# Designing a nanobody against a GIY-YIG domain protein

The starting design was a nanobody that lay across strands and neighbouring helices of its target, a GIY-YIG domain-containing protein from Bacteroidota.

Target: MKYFDYIIYSPGIDSYYKGQTSCLEDRLNRHNRGYEKATQHGAPWELVWSTTKPTRGEALQLEKKLKNLSREKTIEFIKKYS

Starting nanobody: EVQLVESGGGLVQPGGSLRLSCAASGFESEYFSLSWVRQAPGKGLEWVATIRSGSGRIDYVDSVQGRFTISRDNAKKSLYLQMNSLRAEDTAVYYCARFLPLYRPRTYDVLKRGQGTLVTVSS

Computed backbone of the complex, before any changes:
Amino acid sequence: MKYFDYIIYSPGIDSYYKGQTSCLEDRLNRHNRGYEKATQHGAPWELVWSTTKPTRGEALQLEKKLKNLSREKTIEFIKKYS
Amino acid sequence: EVQLVESGGGLVQPGGSLRLSCAASGFESEYFSLSWVRQAPGKGLEWVATIRSGSGRIDYVDSVQGRFTISRDNAKKSLYLQMNSLRAEDTAVYYCARFLPLYRPRTYDVLKRGQGTLVTVSS
């Protein structure tokens, strides 16, 4: 089973969102169809970074770190780890 | 590992056409916005065109608008650039790239690119 960490960007509201999922396609569709309250105001969203982790625990740890990044540090992270 | 591999460059006369291809692998390319950028001899990178993943919006730099067409085939994980009415100033190495998904990408927003394919437009 794959455990994804991801960062999506909304050009419409100029904002980043960080998440974790086992099914990247389904989660991106939910963001873009407005089924996720945290991100519905920013649809459409674009994937700007993703990775896989071998365990759910590692993926959750990374998600926590990503969510703590400022906007500037998020951009720096994406540029460094693409 | 993330890879972008460009092909289809060559020597053409002014007014001619070329179609560039980019094969993407090592990432979920269908969910990312993808771009073409180019570098003319002795110059820096210039953004050419972007096709966005979410909205599907397509944008071009003004100098190629109406002559170039960007497209993608997600099943083949491929990006294309159809170049018509080529001019000498289109001579460059063309790169397939991942950009931060801004409305008008700037060259410092390039996240990843391939090794490039050379297009020479000359009589």
């Amino acid at each position: 089973m794959k455990y994804f960490d991801y960062i999506i960007y909304s050009p419409g509201i100029d904002s980043y969102y960080k998440g974790q999922t086992s099914c990247l396609e389904d989660r991106l569709n939910r963001h873009n169809r407005g089924y996720e309250k945290a991100t519905q105001h920013g649809a459409p969203w674009e994937l700007v970074w993703s990775t896989t982790k071998p365990t759910r625990g590692e993926a959750l740890q990374l998600e926590k770190k990503l969510k703590n990044l400022s906007r500037e540090k998020t951009i720096e992270f994406i540029k460094k780890y693409s | 590992e993330v890879q972008l591999v460009e092909s289809g460059g060559g020597l053409v006369q002014p007014g001619g056409s070329l179609r560039l291809s980019c094969a993407a692998s090592g990432f979920e390319s269908e969910y990312f916005s993808l771009s073409w950028v180019r570098q003319a001899p002795g110059k820096g990178l210039e953004w050419v065109a972007t096709i966005r993943s979410g909205s599907g919006r397509i944008d071009y730099v003004d100098s190629v608008q109406g002559r170039f067409t960007i497209s993608r085939d997600n099943a083949k994980k491929s990006l294309y650039l159809q170049m018509n009415s080529l001019r000498a100033e289109d001579t460059a190495v063309y790169y397939c790239a991942r950009f931060l998904p801004l409305y008008r990408p700037r060259t410092y927003d390039v996240l990843k690119r391939g090794q490039g394919t050379l297009v020479t437009v000359s009589s």

Numbering is sequential along each chain, not by an antibody scheme, and residues are the nanobody's unless assigned to the target. In CDR1, E28, Y31 and F32 covered a surface running from the target's L24 and E25 to its L47–S50 strand. S33 and CDR2's R52 held target E46, while CDR3 rested against the target's Y9, P11 and the helix carrying I75, I78 and K79. All structures and binding effects here came from computation rather than measurement.

1. The first variant was Y31F/D109I. Y31 had lain against target E25, L28 and L47, hydrogen-bonding to E25, while D109 had only grazed target K79. The pair came out ahead in the prediction and became the current lead. F31 kept the packing without the hydrogen bond, and I109 settled against K79. A lysine's long hydrocarbon stem can suit a nonpolar neighbour, though either mutation might have supplied the gain.

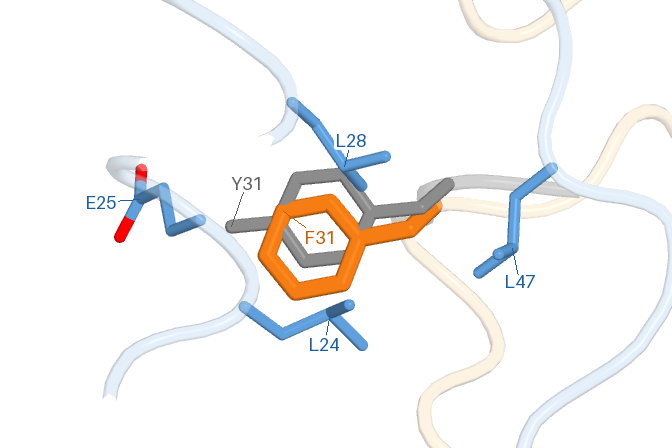
Y31F beside target E25, L28 and L47, with the old side chain gray, the new one orange and target residues blue. These views use one predicted model apiece and draw its polar contacts as dashes; the text counts only contacts that most of the models share.

2. Next came F32Y/Y103P. F32 had covered target L47, V48 and W49, and Y103 had touched target P11 and D14. The modelled interaction got stronger, making this the current lead. Y32 kept the ring's contacts and added hydrogen bonds to target S50, including its backbone. P103 stayed on D14 while P101 took over P11. Adding polar bonds without sacrificing packing plausibly helped, although the mutations were not tested separately.

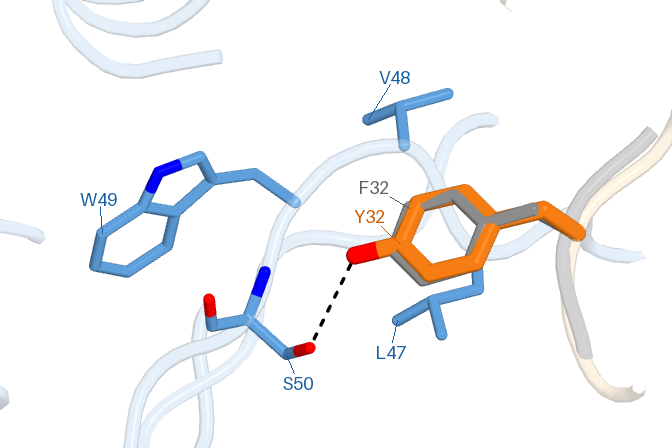
F32Y with target L47, V48, W49 and S50.

3. R52S/I109E/L111T replaced the arginine salt-bridged to target E46, the isoleucine on target K79, and the leucine on target I78 and K79. The result was a large predicted loss. S52 made no lasting contact, and T111 merely brushed the target. E109 formed a salt bridge with K79, apparently too little to offset losing both the E46 bridge and nonpolar packing.

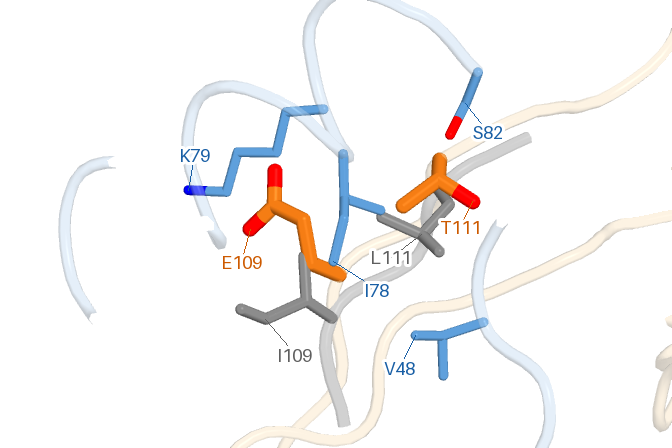
L111T and I109E near target I78, K79 and S82.

4. In S33F/L102Y/L111I, the outgoing serine had hydrogen-bonded to target E46, L102 had skimmed target Y9, and L111 had leaned on target I78 and K79. This variant fell far behind in the prediction. It could not be placed reliably, so its contacts were unknown. A bulky ring crowding the polar site at E46 was one possible cause.

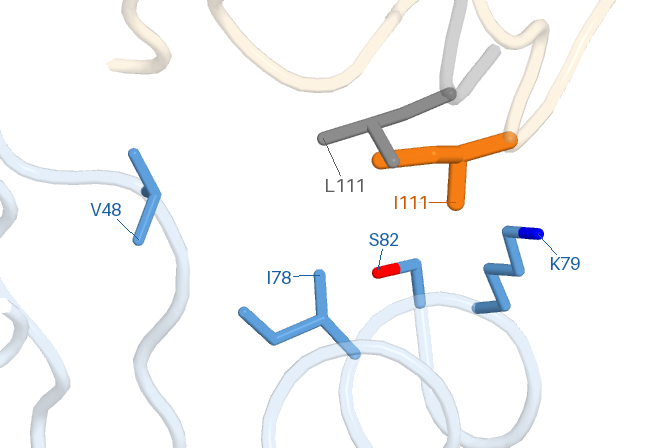
L111I with target V48, I78, K79 and S82.

5. L100I/L102A altered CDR3, where L100 had sat against target Y9 and V48 and L102 had just reached Y9. The modelled interaction was essentially unchanged, and the current lead stayed. I100 touched target I78 and K79 instead, and A102 remained marginal, suggesting that one set of nonpolar contacts had been traded for a comparable one.

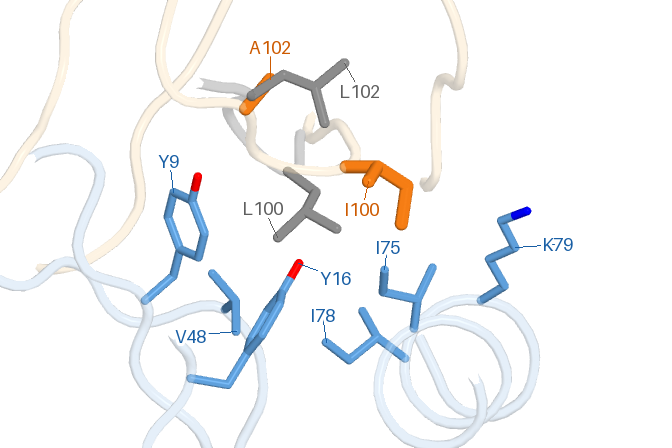
L100I and L102A among target Y9, V48, I78 and K79.

6. E28P/L100I/T107D changed a glutamate resting on target F4, the leucine on target Y9 and V48, and a threonine with no regular partner. It finished about level in the prediction and was not kept. The nanobody shifted, with P28 on target L24 and L47, I100 on V48, and D107 still free. F31 gained a backbone hydrogen bond to L47, while Y32 lost its contact with target W49 and a bond to target S50. These changes may have cancelled out.

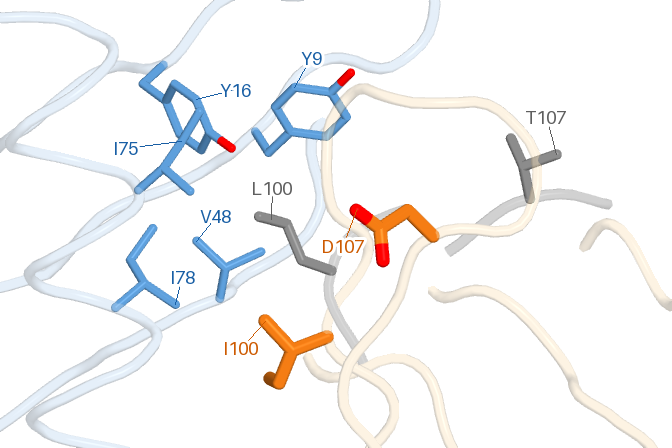
L100I and T107D with target Y9, V48 and I78.

7. Then came S33K/P103R/I109N, at positions that had contacted target E46, D14 and K79, respectively. It was predicted to destabilize the complex. All three new residues kept those partners, and K33 even formed a salt bridge, but P101 left target P11. That loss, or a polar asparagine against the stem of K79, may have outweighed the charge pairing.

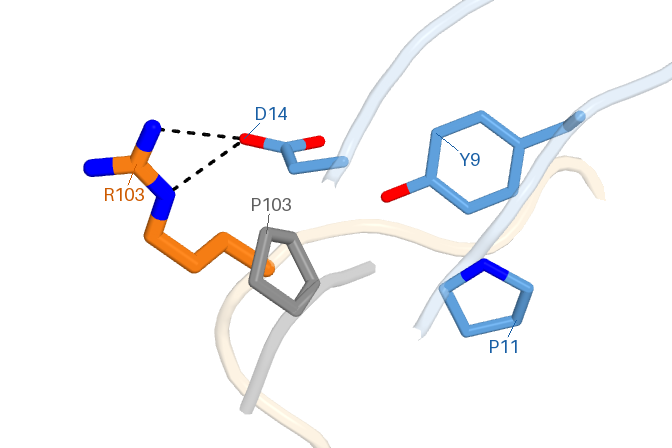
P103R near target Y9, P11 and D14.

8. E28Y/F31K/S33R reworked CDR1, where E28 had touched target F4, F31 had covered target L24, E25 and L28, and S33 had bonded to target E46. The modelled interaction got much weaker, and no dependable arrangement emerged. Despite the nearby glutamates, long positive side chains may have fitted poorly where a ring and a small serine had been.

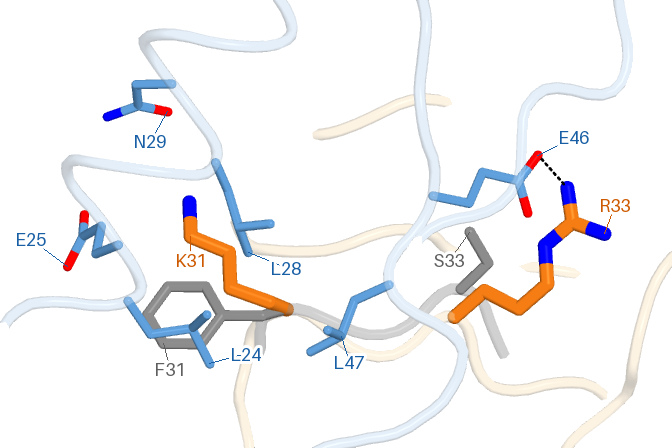
F31K and S33R with target L24, E25, L28 and E46.

9. E28L/T107D again replaced the glutamate on target F4 and the unengaged threonine. There was no clear predicted gain or loss, so the current lead remained. In a shifted pose, the nanobody's L28 met target L24 and E25, F27 took over F4, and F31 bonded backbone to backbone with target L47. D107 found no partner. Y32 gave up target W49 and its bond to the backbone of target S50, perhaps offsetting the new contacts.

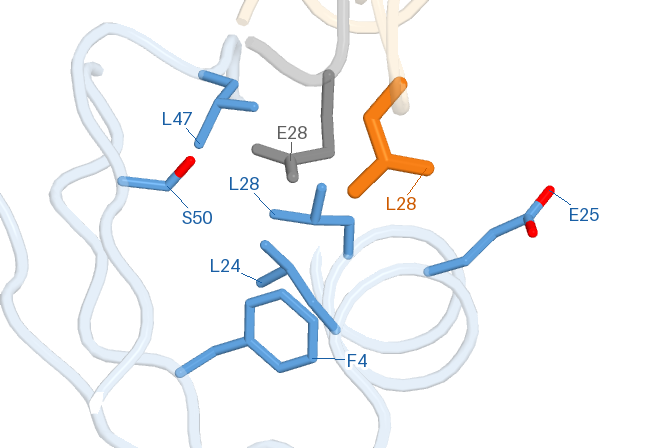
E28L beside target F4, L24 and E25.

10. Y32I/L100F exchanged the tyrosine along the target's L47–S50 strand and the leucine on target Y9 and V48. It came out far behind in the prediction. The pose moved, I32 retained only L47, and P101 lost Y9 and target P11, although F100 additionally reached target Y16. Losing the tyrosine's broad face and hydrogen bonds was a likely cost, and the larger F100 may also have displaced its neighbour.

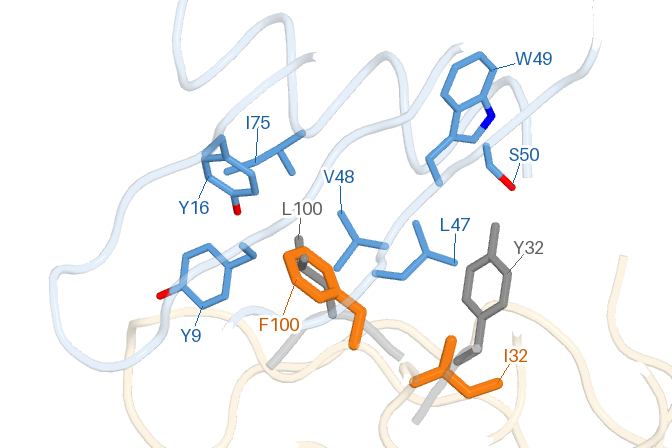
L100F and Y32I with target Y9, Y16 and L47–S50.

11. P101Y/L102W put aromatic rings where P101 had nestled among target Y9, P11 and E46 and L102 had grazed Y9. The prediction hardly moved, and the variant was set aside. W102 lay against Y9 and target I75 and hydrogen-bonded to target Y16. However, Y101 scarcely reached Y9, and S33 lost its bond to E46, so the contacts seemed to have been redistributed without net benefit.

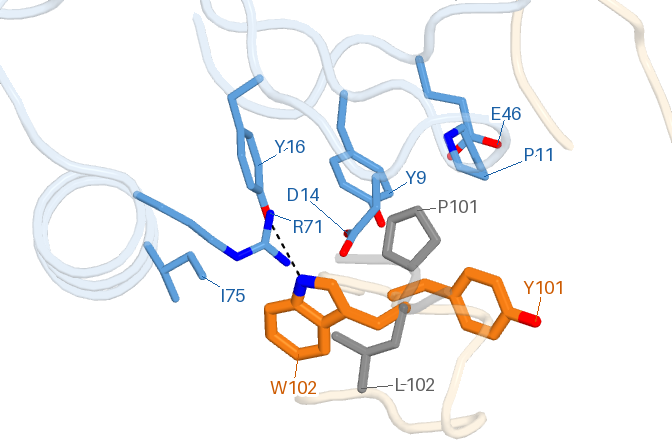
L102W and P101Y among target Y9, P11, Y16 and I75.

12. With L100G/K112I, the leucine on target Y9 and V48 was replaced, along with a lysine that had lightly touched target S82. A large predicted loss followed. Neither new residue held a contact, Y32 came away from V48, and P101 left target P11. Glycine probably left a gap and made the loop more flexible.

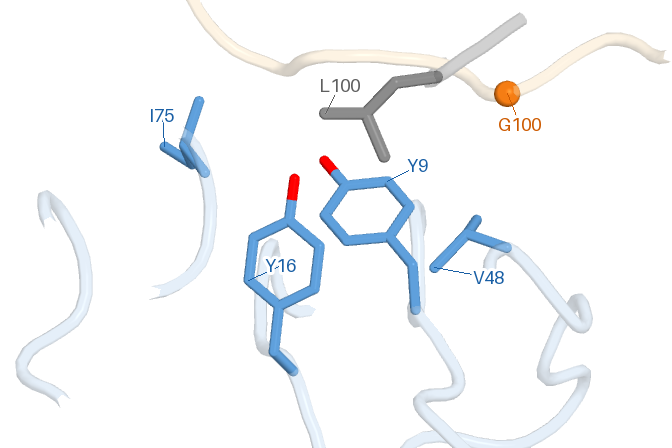
L100G with target Y9, Y16, V48 and I75.

13. F31H/I109L/L111I changed the ring on target L24, E25 and L28, plus the two residues against the target's I78–K79 stretch. The modelled interaction got weaker. H31 kept E25 and L28 but lost L24, L109 stayed on K79, and I111 made only glancing contacts. The more polar ring may have suited the target's leucines less well, though looser packing at position 111 could also have contributed.

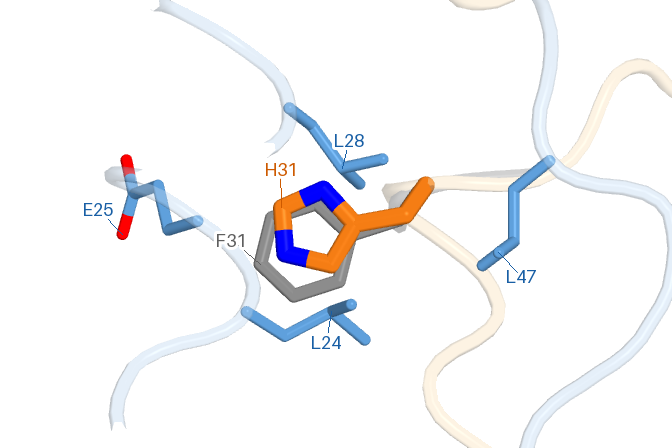
F31H beside target L24, E25, L28 and L47.

14. S33K/G54L/I109T replaced the serine bonded to target E46, a CDR2 glycine with no stable contact, and the isoleucine on target K79. It came out behind in the prediction. K33 salt-bridged to E46, L54 reached target L28 and T109 stayed on K79, while P101 lost target P11. As in variant 7, lysine at 33 accompanied a polar residue at 109, so either might have been the liability.

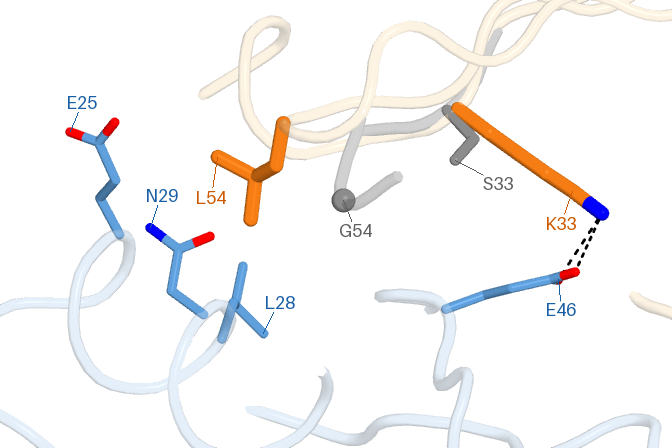
G54L and S33K near target L28 and E46, with the old binder laid onto the new pose.

15. F31D/Y32L replaced both the ring on target L24, E25 and L28 and the ring along the target's L47–S50 strand. The pair was predicted to destabilize the complex severely. No trustworthy pose was available to inspect, but placing an acid near E25 while stripping away aromatic packing was a plausible cause.

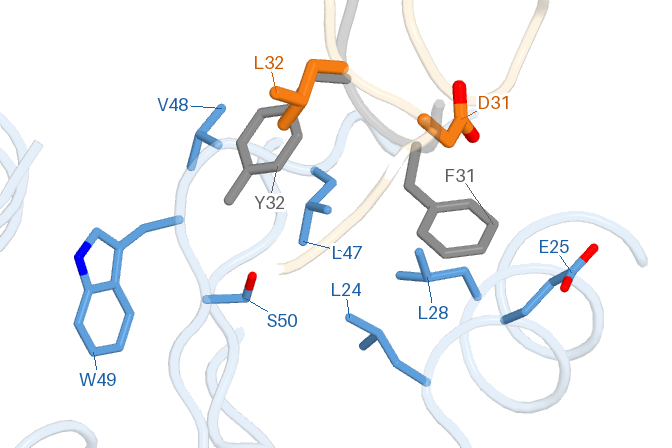
Y32L and F31D with target L24, E25, L28 and L47–S50.

16. E28L/F99I/L111I changed the glutamate on target F4, a phenylalanine with no persistent target contact, and the leucine on target I78 and K79. It gave a predicted gain and became the current lead. CDR1 shifted as in variant 9, putting the nanobody's L28 on target L24 and E25 and F27 on F4. I111 kept both helix contacts, and I99 stayed off the target. Because that same rearrangement had earlier been neutral, the contacts did not explain the gain. An indirect effect on the shape of CDR3 was possible.

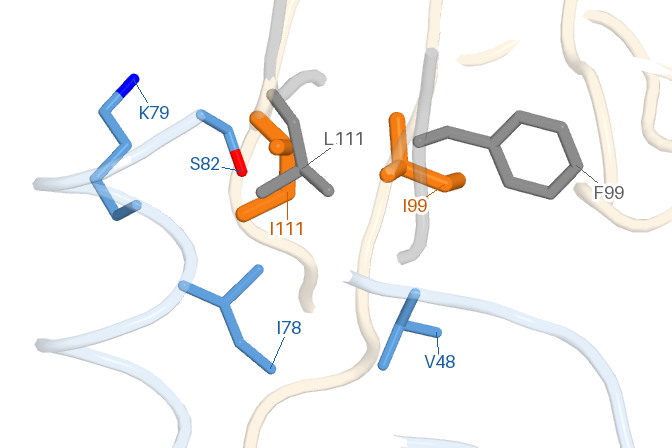
L111I and F99I with target V48, I78, K79 and S82.

That variant was the best overall. It carried E28L/Y31F/F32Y/F99I/Y103P/D109I/L111I and came out far ahead of the start in the prediction, with a confidently modelled interface.

Final nanobody: EVQLVESGGGLVQPGGSLRLSCAASGFLSEFYSLSWVRQAPGKGLEWVATIRSGSGRIDYVDSVQGRFTISRDNAKKSLYLQMNSLRAEDTAVYYCARILPLPRPRTYIVIKRGQGTLVTVSS

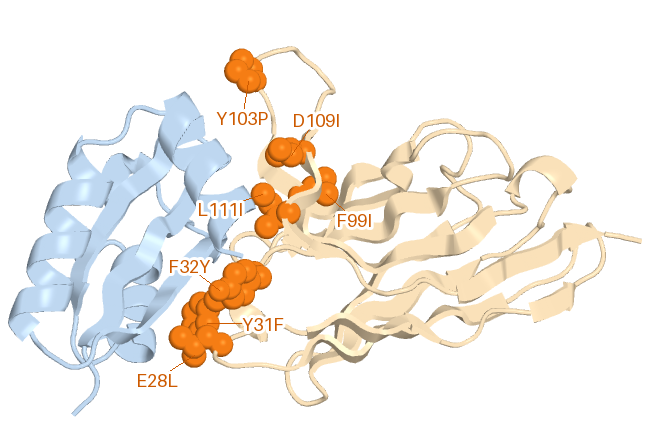
The whole final complex, with the target pale blue, the binder pale orange and side chains that differ from the start as orange spheres.

Against this target, the predictions favored an aromatic pair in CDR1: phenylalanine at 31 against target E25, L28 and L47, and tyrosine at 32 over target L47 and V48. Beside them, a small serine at 33 and an arginine at 52 satisfied target E46. In CDR3 they favored medium-sized aliphatic side chains at 100, 109 and 111, covering target V48, I78 and K79, with P101 on target Y9. Hydrogen bonds from F31 and R98 to the target strand's backbone, and from V110 to K79, completed the final interface. Positions 28, 102 and 107 appeared tolerant.

The changes to avoid, each seen only alongside other mutations, were charged or more polar residues at 31, loss of the ring at 32, bulky or basic residues at 33, removal of R52, glycine at 100, and polar residues at 109 or 111. No variant that gained a salt bridge came out ahead, and the predictions favored keeping nonpolar coverage around the existing polar anchor at target E46.